The target is an IS200/IS605 family transposase from Flammeovirga.

Target sequence: MSHSNNNLWIHLVWSTKEKCPFFTKDILDNKVLPLIKEIAIKEGYQIDAINGYKDHIHCLLLLPNSVSLSTLVKKLKGKSSFLINENEFFKNKFQWGIGYFAVSVSPRFINSTRSYISAQWEKHEKLSLDAELDYFESLTVIT

Starting minibinder sequence: QDDDNRQTIYLADIEESKFRAVEAELEKRFGARVVADEEKSTITVYNVVDEAYVVELLSRFLR

Structure prediction before any mutation:
Amino acid sequence: MSHSNNNLWIHLVWSTKEKCPFFTKDILDNKVLPLIKEIAIKEGYQIDAINGYKDHIHCLLLLPNSVSLSTLVKKLKGKSSFLINENEFFKNKFQWGIGYFAVSVSPRFINSTRSYISAQWEKHEKLSLDAELDYFESLTVIT
Amino acid sequence: QDDDNRQTIYLADIEESKFRAVEAELEKRFGARVVADEEKSTITVYNVVDEAYVVELLSRFLR
Repeated sequence: MSHSNNNLWIHLVWSTKEKCPFFTKDILDNKVLPLIKEIAIKEGYQIDAINGYKDHIHCLLLLPNSVSLSTLVKKLKGKSSFLINENEFFKNKFQWGIGYFAVSVSPRFINSTRSYISAQWEKHEKLSLDAELDYFESLTVIT
Repeated sequence: QDDDNRQTIYLADIEESKFRAVEAELEKRFGARVVADEEKSTITVYNVVDEAYVVELLSRFLR
């Protein structure tokens, strides 16, 4: 084991099956996100920030060296999909998509990552990536 | 070189063609700062300035 135990910050992202837009903001905030947080607590996983949009989840977490990322993701996705369906959160059968991606986060970027996660609904409701770039360019020219 | 300036991207349960597409897209934006390790299913990017932008790009690219 390393004696310089710097915790590994991870920005984890996964989606619903085929990007199906299962989530409203209300059910996400009041049912889905609290459920995932509860699962993480029971498993001993430290979630720092969690949010999502209609079809995906963003999670900032502190991964201990003793836990593999793949095991953590399998637990969160597997248990949450089971409980979502058992408690009938949605009219249709709920499924997560296959796979995930994650990015390591340097400690100095933790605050900007938190801000990015907290703003998911505002960001996605506003602009596509291409429109976002055009918008920034128009503002730069005007100002 | 600098441990504080690297970002590791973990890609699991992803097709090889998508892994290569992600690698190519990152190389387009970050050039020689991109190092892929297909056996570990990771891509490392050095000297990243905006980690949240990388996540946003990947979120939209990996559908």

All structures and binding outcomes described here are computed predictions, not measurements.

## Design 1: positions 51 and 58

The changes p.Glu51Asn and p.Leu58Phe both fall in the binder's second helix. Glu51 lies against target Val105 and Phe109 and hydrogen-bonds to target Ser106, while Leu58 rests on target Phe101. When the pair is tried, predicted binding drops. The variant has no reliable bound arrangement, and neither change can be blamed alone. The starting design remains the incumbent, the best so far and the basis for the next design.

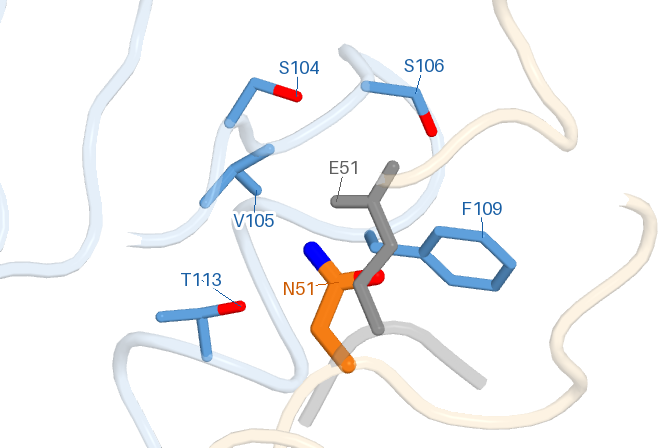
The p.Glu51Asn site near target Val105, Ser106 and Phe109, with the old side chain gray, the new one orange and target residues blue. Throughout, dashed lines are the polar contacts of just the one model drawn; the text follows the consensus of the predictions, so the two can differ.

## Design 2: position 9

In the binder's first strand, p.Ile9Glu replaces a side chain that contacts target Val103. This pushes predicted binding downward, and the change is discarded. No dependable pose emerges, but a carboxylate probably gains too little beside valine to repay the cost of shedding water.

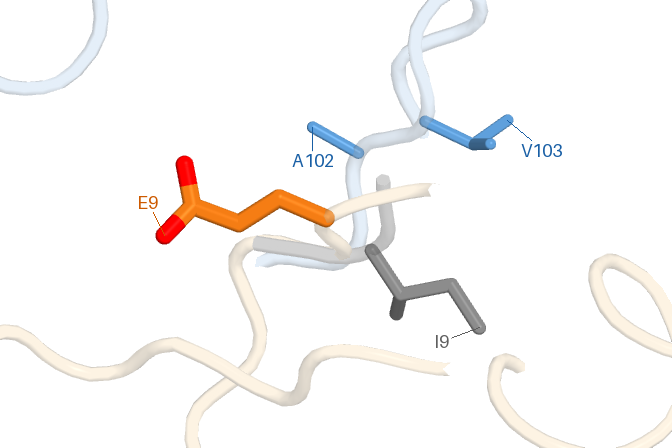
The p.Ile9Glu change beside target Ala102 and Val103.

## Design 3: position 58

Binder Leu58, which leans on target Phe101, now changes alone. Upon p.Leu58Tyr, the complex is predicted to form less readily, so leucine stays. The variant's placement is uncertain; a large, rigid ring may fit this space poorly.

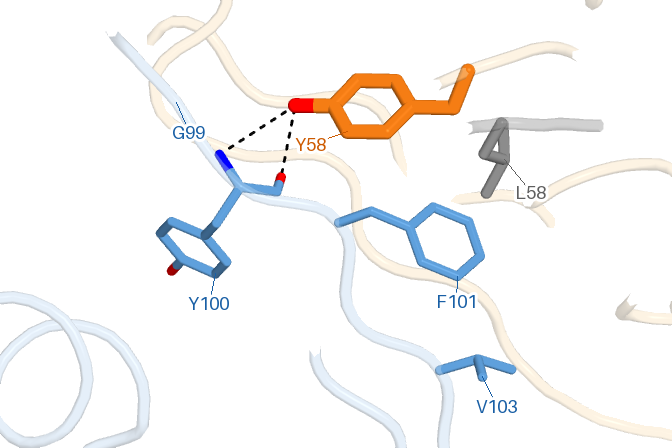
The p.Leu58Tyr change near target Tyr100, Phe101 and Val103.

## Design 4: position 10

The change p.Tyr10His alters a strand residue that touches target Ile10, Leu69 and Ala102 and pairs with the backbone of Ala102. It is expected to weaken binding and is rejected. Its contacts cannot be assigned with confidence, though the smaller, more polar histidine plausibly covers this hydrophobic patch less well.

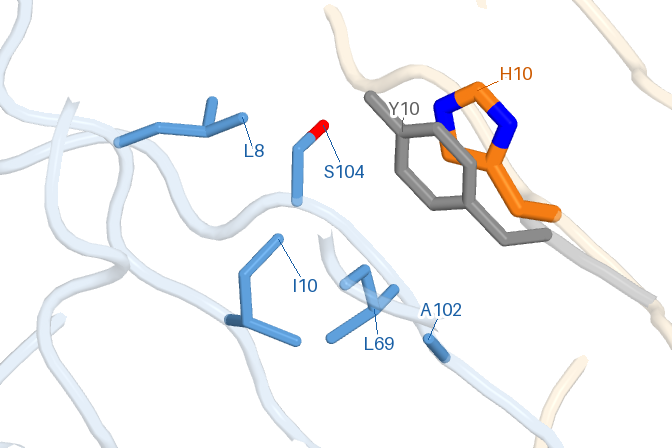
The p.Tyr10His change among target Ile10, Leu69 and Ala102.

## Design 5: position 4

The loop change p.Asp4Met replaces a residue whose backbone hydrogen-bonds to target Ser106. The computed verdict is essentially unchanged binding, and the incumbent stands. Met4 finds no lasting partner, and binder Asn5 loses its hydrogen bond to target Arg108, suggesting that these loop contacts contribute little.

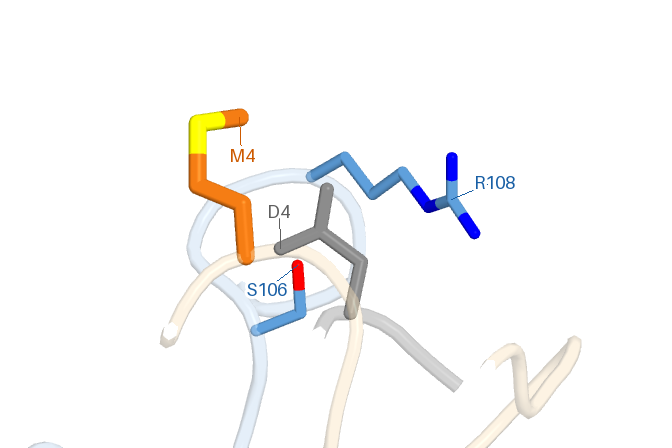
The p.Asp4Met change with target Ser106 and Arg108.

## Design 6: position 11

Binder Leu11, in the first strand, only grazes target Tyr100 and Phe101. When p.Leu11Lys is tried, modelled binding drops, and leucine is retained. No convincing complex is found. One possibility is that leucine supports the binder's own hydrophobic packing, which a charge would disturb.

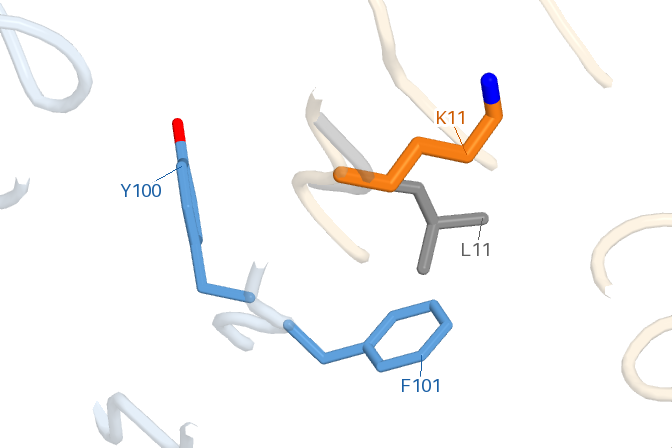
The p.Leu11Lys change beside target Tyr100 and Phe101.

## Design 7: position 9 again

The change p.Ile9Met keeps a nonpolar side chain where isoleucine meets target Val103. It pushes predicted binding downward and is set aside, with no trustworthy pose to inspect. Since both glutamate and methionine fall short, shape may matter here: isoleucine is branched at its beta carbon, a feature that favors strands.

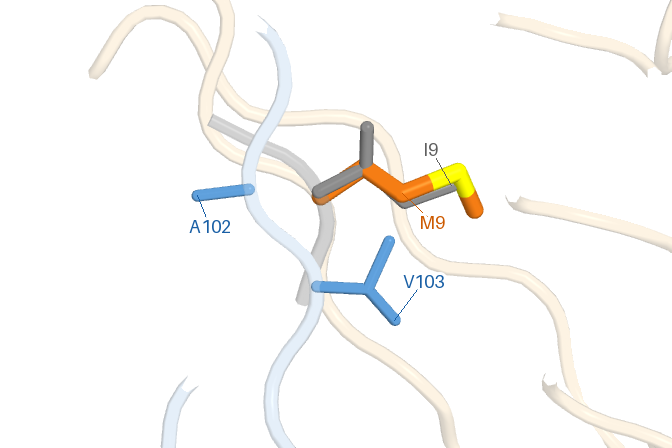
The p.Ile9Met change next to target Ala102 and Val103.

## Design 8: positions 11 and 52

This design combines p.Leu11Phe, where leucine brushes target Tyr100 and Phe101, with p.Ala52Asp, where the second helix meets target Tyr116. Upon these changes, the complex is predicted to form less readily, and neither is kept. The bound geometry is unresolved. Crowding by phenylalanine, a charge against the target's ring, or both could be responsible.

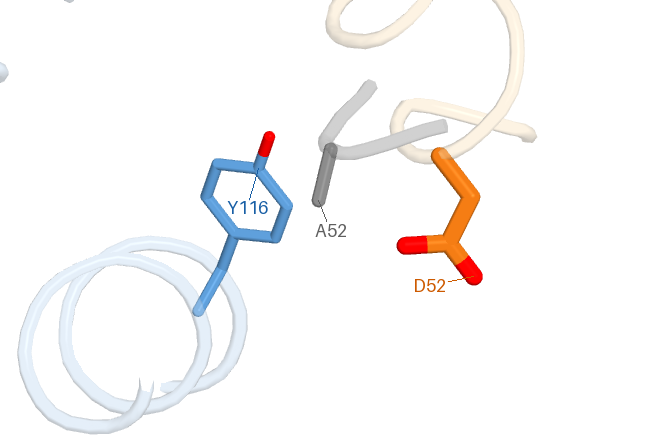
The p.Ala52Asp change near target Tyr116, with the variant superimposed on the incumbent's pose.

## Design 9: position 55

Binder Val55, in the second helix, nestles against target His11, Phe101 and Val103. The change p.Val55His is expected to weaken binding, so valine remains. The variant cannot be placed reliably, perhaps because a larger, polar ring does not fit where a compact hydrophobic group did.

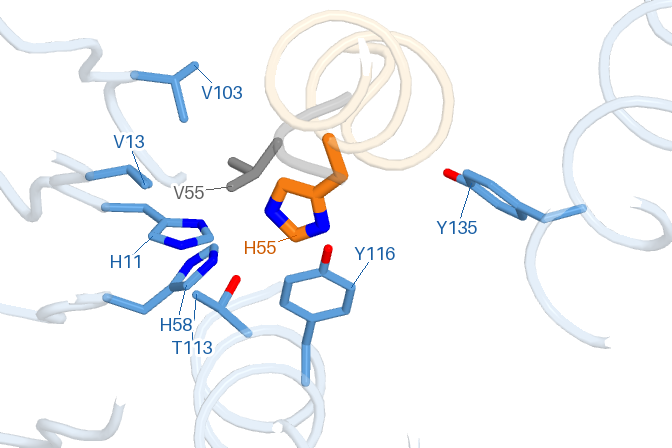
The p.Val55His change among target His11, Val13, Val103 and Tyr116.

## Design 10: position 52

The change p.Ala52Leu enlarges the helix residue that touches target Tyr116. The computed verdict is improved binding, and this design becomes the incumbent. Leu52 keeps that contact and also reaches target Ser112, probably filling space that alanine's methyl group leaves empty.

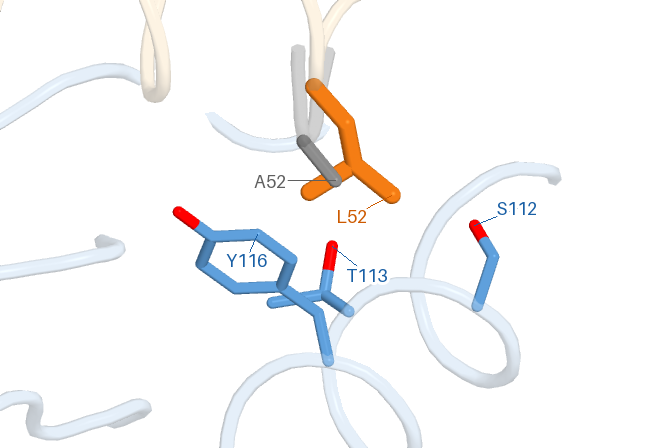
The p.Ala52Leu change beside target Ser112, Thr113 and Tyr116.

## Design 11: position 60

At the start, binder Arg60 in the second helix touches target Leu129 and forms a salt bridge with target Glu132, but in the incumbent it has no stable partner. When p.Arg60Tyr is tried, predicted binding rises, and the change is carried forward. Tyr60 settles against target Leu129, where an aromatic ring likely offers a better packing surface than a flexible, charged chain.

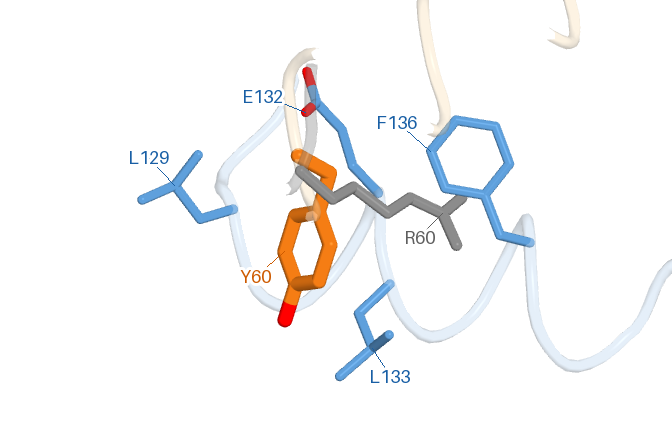
The p.Arg60Tyr change near target Leu129, Glu132, Leu133 and Phe136.

## Design 12: position 58 again

The change p.Leu58Arg puts a charge where leucine contacts target Phe101. It pushes predicted binding sharply downward and is rejected. No credible pose results. Arginine and the earlier tyrosine are both larger and more polar than leucine, so the site seems to prefer a moderately sized hydrophobic group.

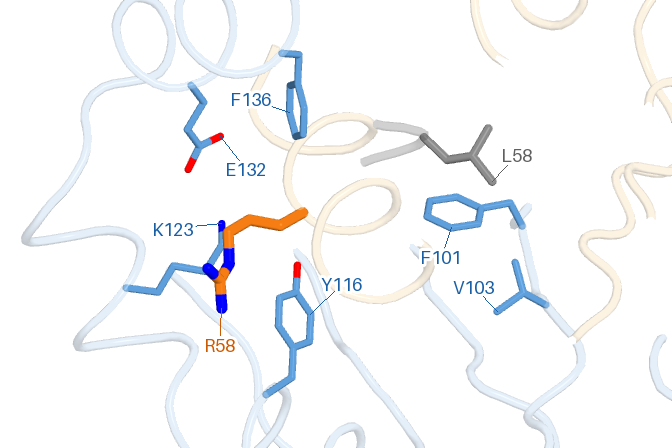
The p.Leu58Arg change with target Phe101 and Val103, the variant overlaid on the incumbent's pose.

## Design 13: position 6

Binder Arg6, in the first strand, makes only glancing contact with target Ser104 and Ser106. Upon p.Arg6Thr, the complex is predicted to form about as readily, and the incumbent stays. Thr6 skims the same residues, which suggests a peripheral position. Elsewhere, binder Leu57 and Tyr60 gain contact with target Phe136, while binder Arg63 loses its backbone hydrogen bond to target Lys19.

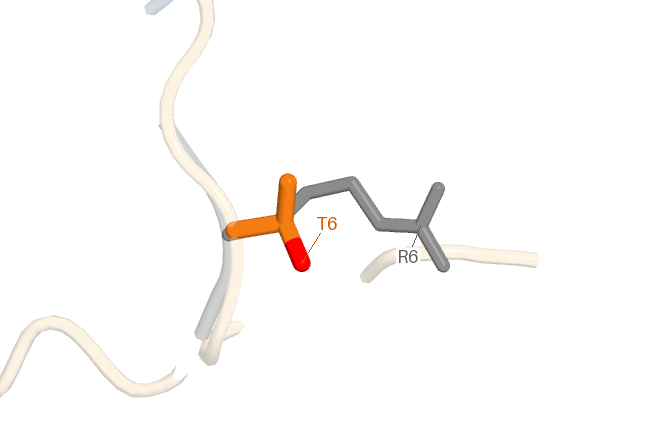
The p.Arg6Thr change, with no target residue near enough to draw.

## Design 14: position 63

The change p.Arg63Asp reverses the charge of the binder's last side chain; Arg63 lies against target Lys19 and hydrogen-bonds to it through the backbone. The change is expected to weaken binding greatly and is discarded. Asp63 hardly reaches the lysine, although binder Leu62 gains contact with target Val13. An acid near lysine looks attractive on paper, but the packing and hydrogen bond that accompany arginine may be worth more.

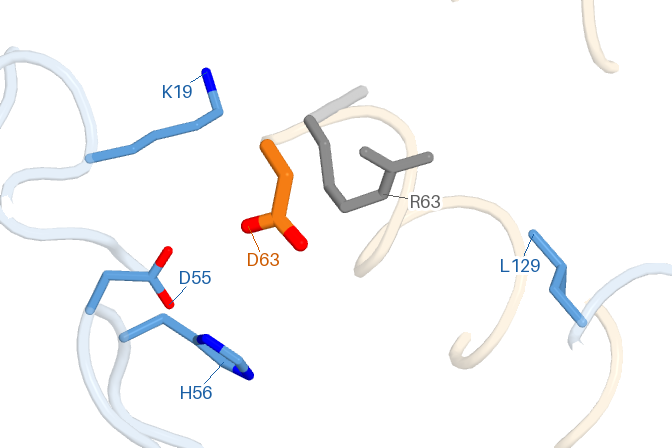
The p.Arg63Asp change near target Lys19, Asp55 and His56.

## Design 15: positions 12 and 38

Here p.Ala12Ile accompanies p.Glu38Leu. Binder Ala12, in the first strand, touches target Tyr100 and pairs with its backbone, whereas binder Glu38 sits in a loop without persistent target contact. The computed verdict is improved binding, and both changes enter the incumbent.

Ile12 keeps alanine's interactions, and Leu38 still has no regular partner. Binder Tyr60 gains contact with target Phe136, while binder Tyr10 loses target Ile10. Isoleucine may steady the strand or cover the tyrosine better, but the two changes are not separated, so neither can take the credit.

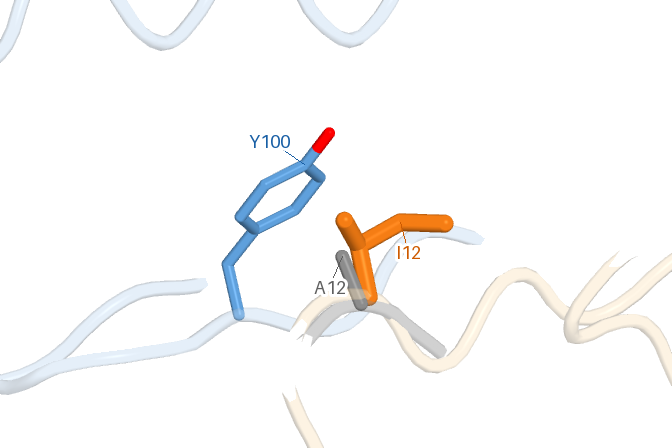
The p.Ala12Ile change beside target Tyr100.

## Design 16: position 59

In the incumbent, binder Ser59 on the second helix scarcely reaches target His58 and Phe101. When p.Ser59Met is tried, modelled binding rises, giving a new incumbent. Met59 presses against target His56 and Phe101, its long, flexible side chain probably bridging a gap that serine cannot.

Other helix contacts shift too. Target Phe136 gains binder Leu52 and loses binder Tyr60, while binder Tyr53 leaves target Leu139 to touch and hydrogen-bond with target Glu137.

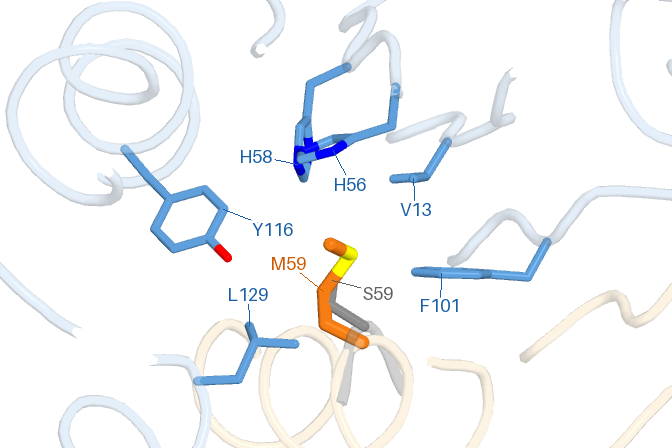
The p.Ser59Met change among target His56, His58 and Phe101.

## Design 17: position 56

The change p.Glu56Ala trims a helix residue that hydrogen-bonds to target Tyr116, contacts that ring and target Phe136, and forms a salt bridge with target Lys123. Glu56 also lies near the like-charged target Glu132. The change moves predicted binding essentially nowhere and is not adopted.

Ala56 touches target Glu132 and Phe136. Binder Tyr53 and Met59 reach target Leu133 and Leu129, respectively, and binder Asn5 hydrogen-bonds to target Arg108, while binder Tyr60 loses its hydrogen bond to target Asp130. Relief of repulsion and fresh contacts may offset the lost polar interactions.

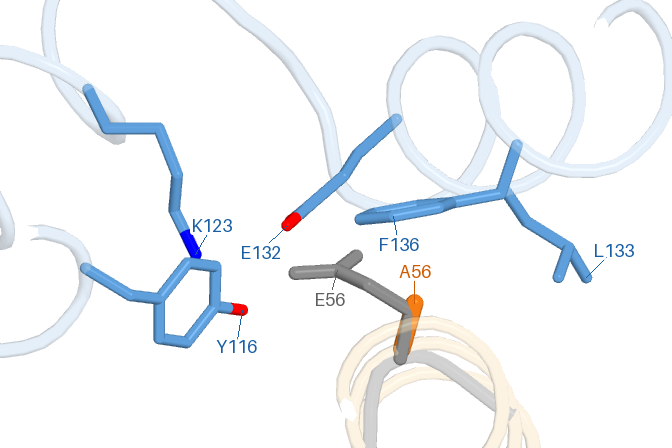
The p.Glu56Ala change near target Tyr116, Lys123, Glu132 and Phe136.

## Design 18: position 11 again

The change p.Leu11Ala shortens the strand residue that lightly touches target Tyr100 and Phe101. Upon this change, the complex is predicted to form far less readily, and leucine stays. Ala11 grazes only Tyr100, binder Leu52 loses target Phe136, and binder Tyr53 loses its hold on target Glu137. Leucine's slight target contacts do not explain so large an effect. As with lysine at this position, disturbed packing within the binder is a reasonable inference.

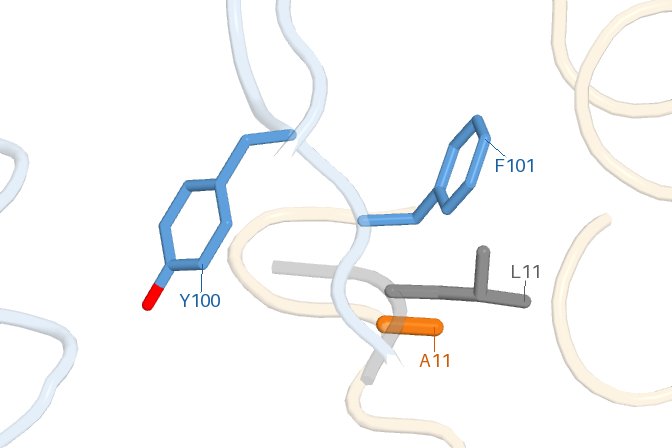
The p.Leu11Ala change next to target Tyr100 and Phe101.

## The resulting binder

Design 16 is the best overall, with predicted binding far better than at the start and a confidently modelled interface. It carries p.Ala12Ile, p.Glu38Leu, p.Ala52Leu, p.Ser59Met and p.Arg60Tyr.

Final sequence: QDDDNRQTIYLIDIEESKFRAVEAELEKRFGARVVADLEKSTITVYNVVDELYVVELLMYFLR

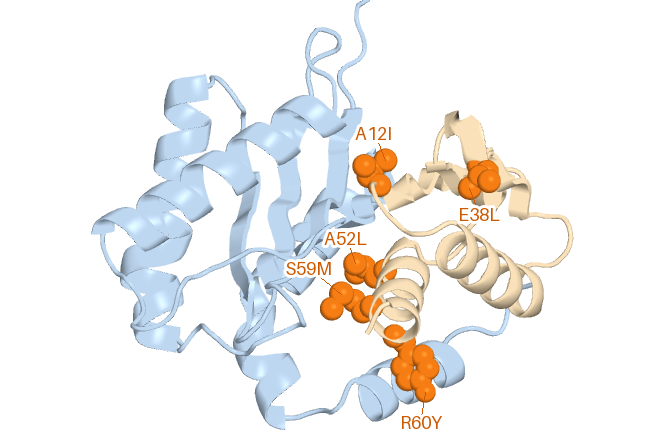
The whole final complex, with the target pale blue, the binder pale orange and side chains that differ from the start as orange spheres.

The predictions favor a binder that grips this target with a strand and a helix. On the strand, binder Thr8, Tyr10 and Ile12 pair with the backbones of target Ser104, Ala102 and Tyr100. The preferred side chains are a branched hydrophobic one at position 9 against target Val103, tyrosine at 10 against target Leu69, and leucine at 11, probably as internal support.

On the helix, they favor compact valine at 55 and leucine at 58, with larger, mostly nonpolar groups where there appears to be room: leucine at 52 against target Ser112 and Tyr116, methionine at 59 against target His56 and Phe101, and tyrosine at 60 against target Leu129. Hydrogen bonds from binder Glu51 to target Ser106 and from binder Tyr53 to target Glu137 accompany this packing, though neither is tested alone.

Binder positions 4, 6 and 56 tolerate the replacements tried, without predicted gain. The predictions argue against glutamate or methionine at 9, histidine at 10 or 55, lysine or alanine at 11, bulky polar groups at 58, and trading Arg63 for aspartate on the strength of charge alone.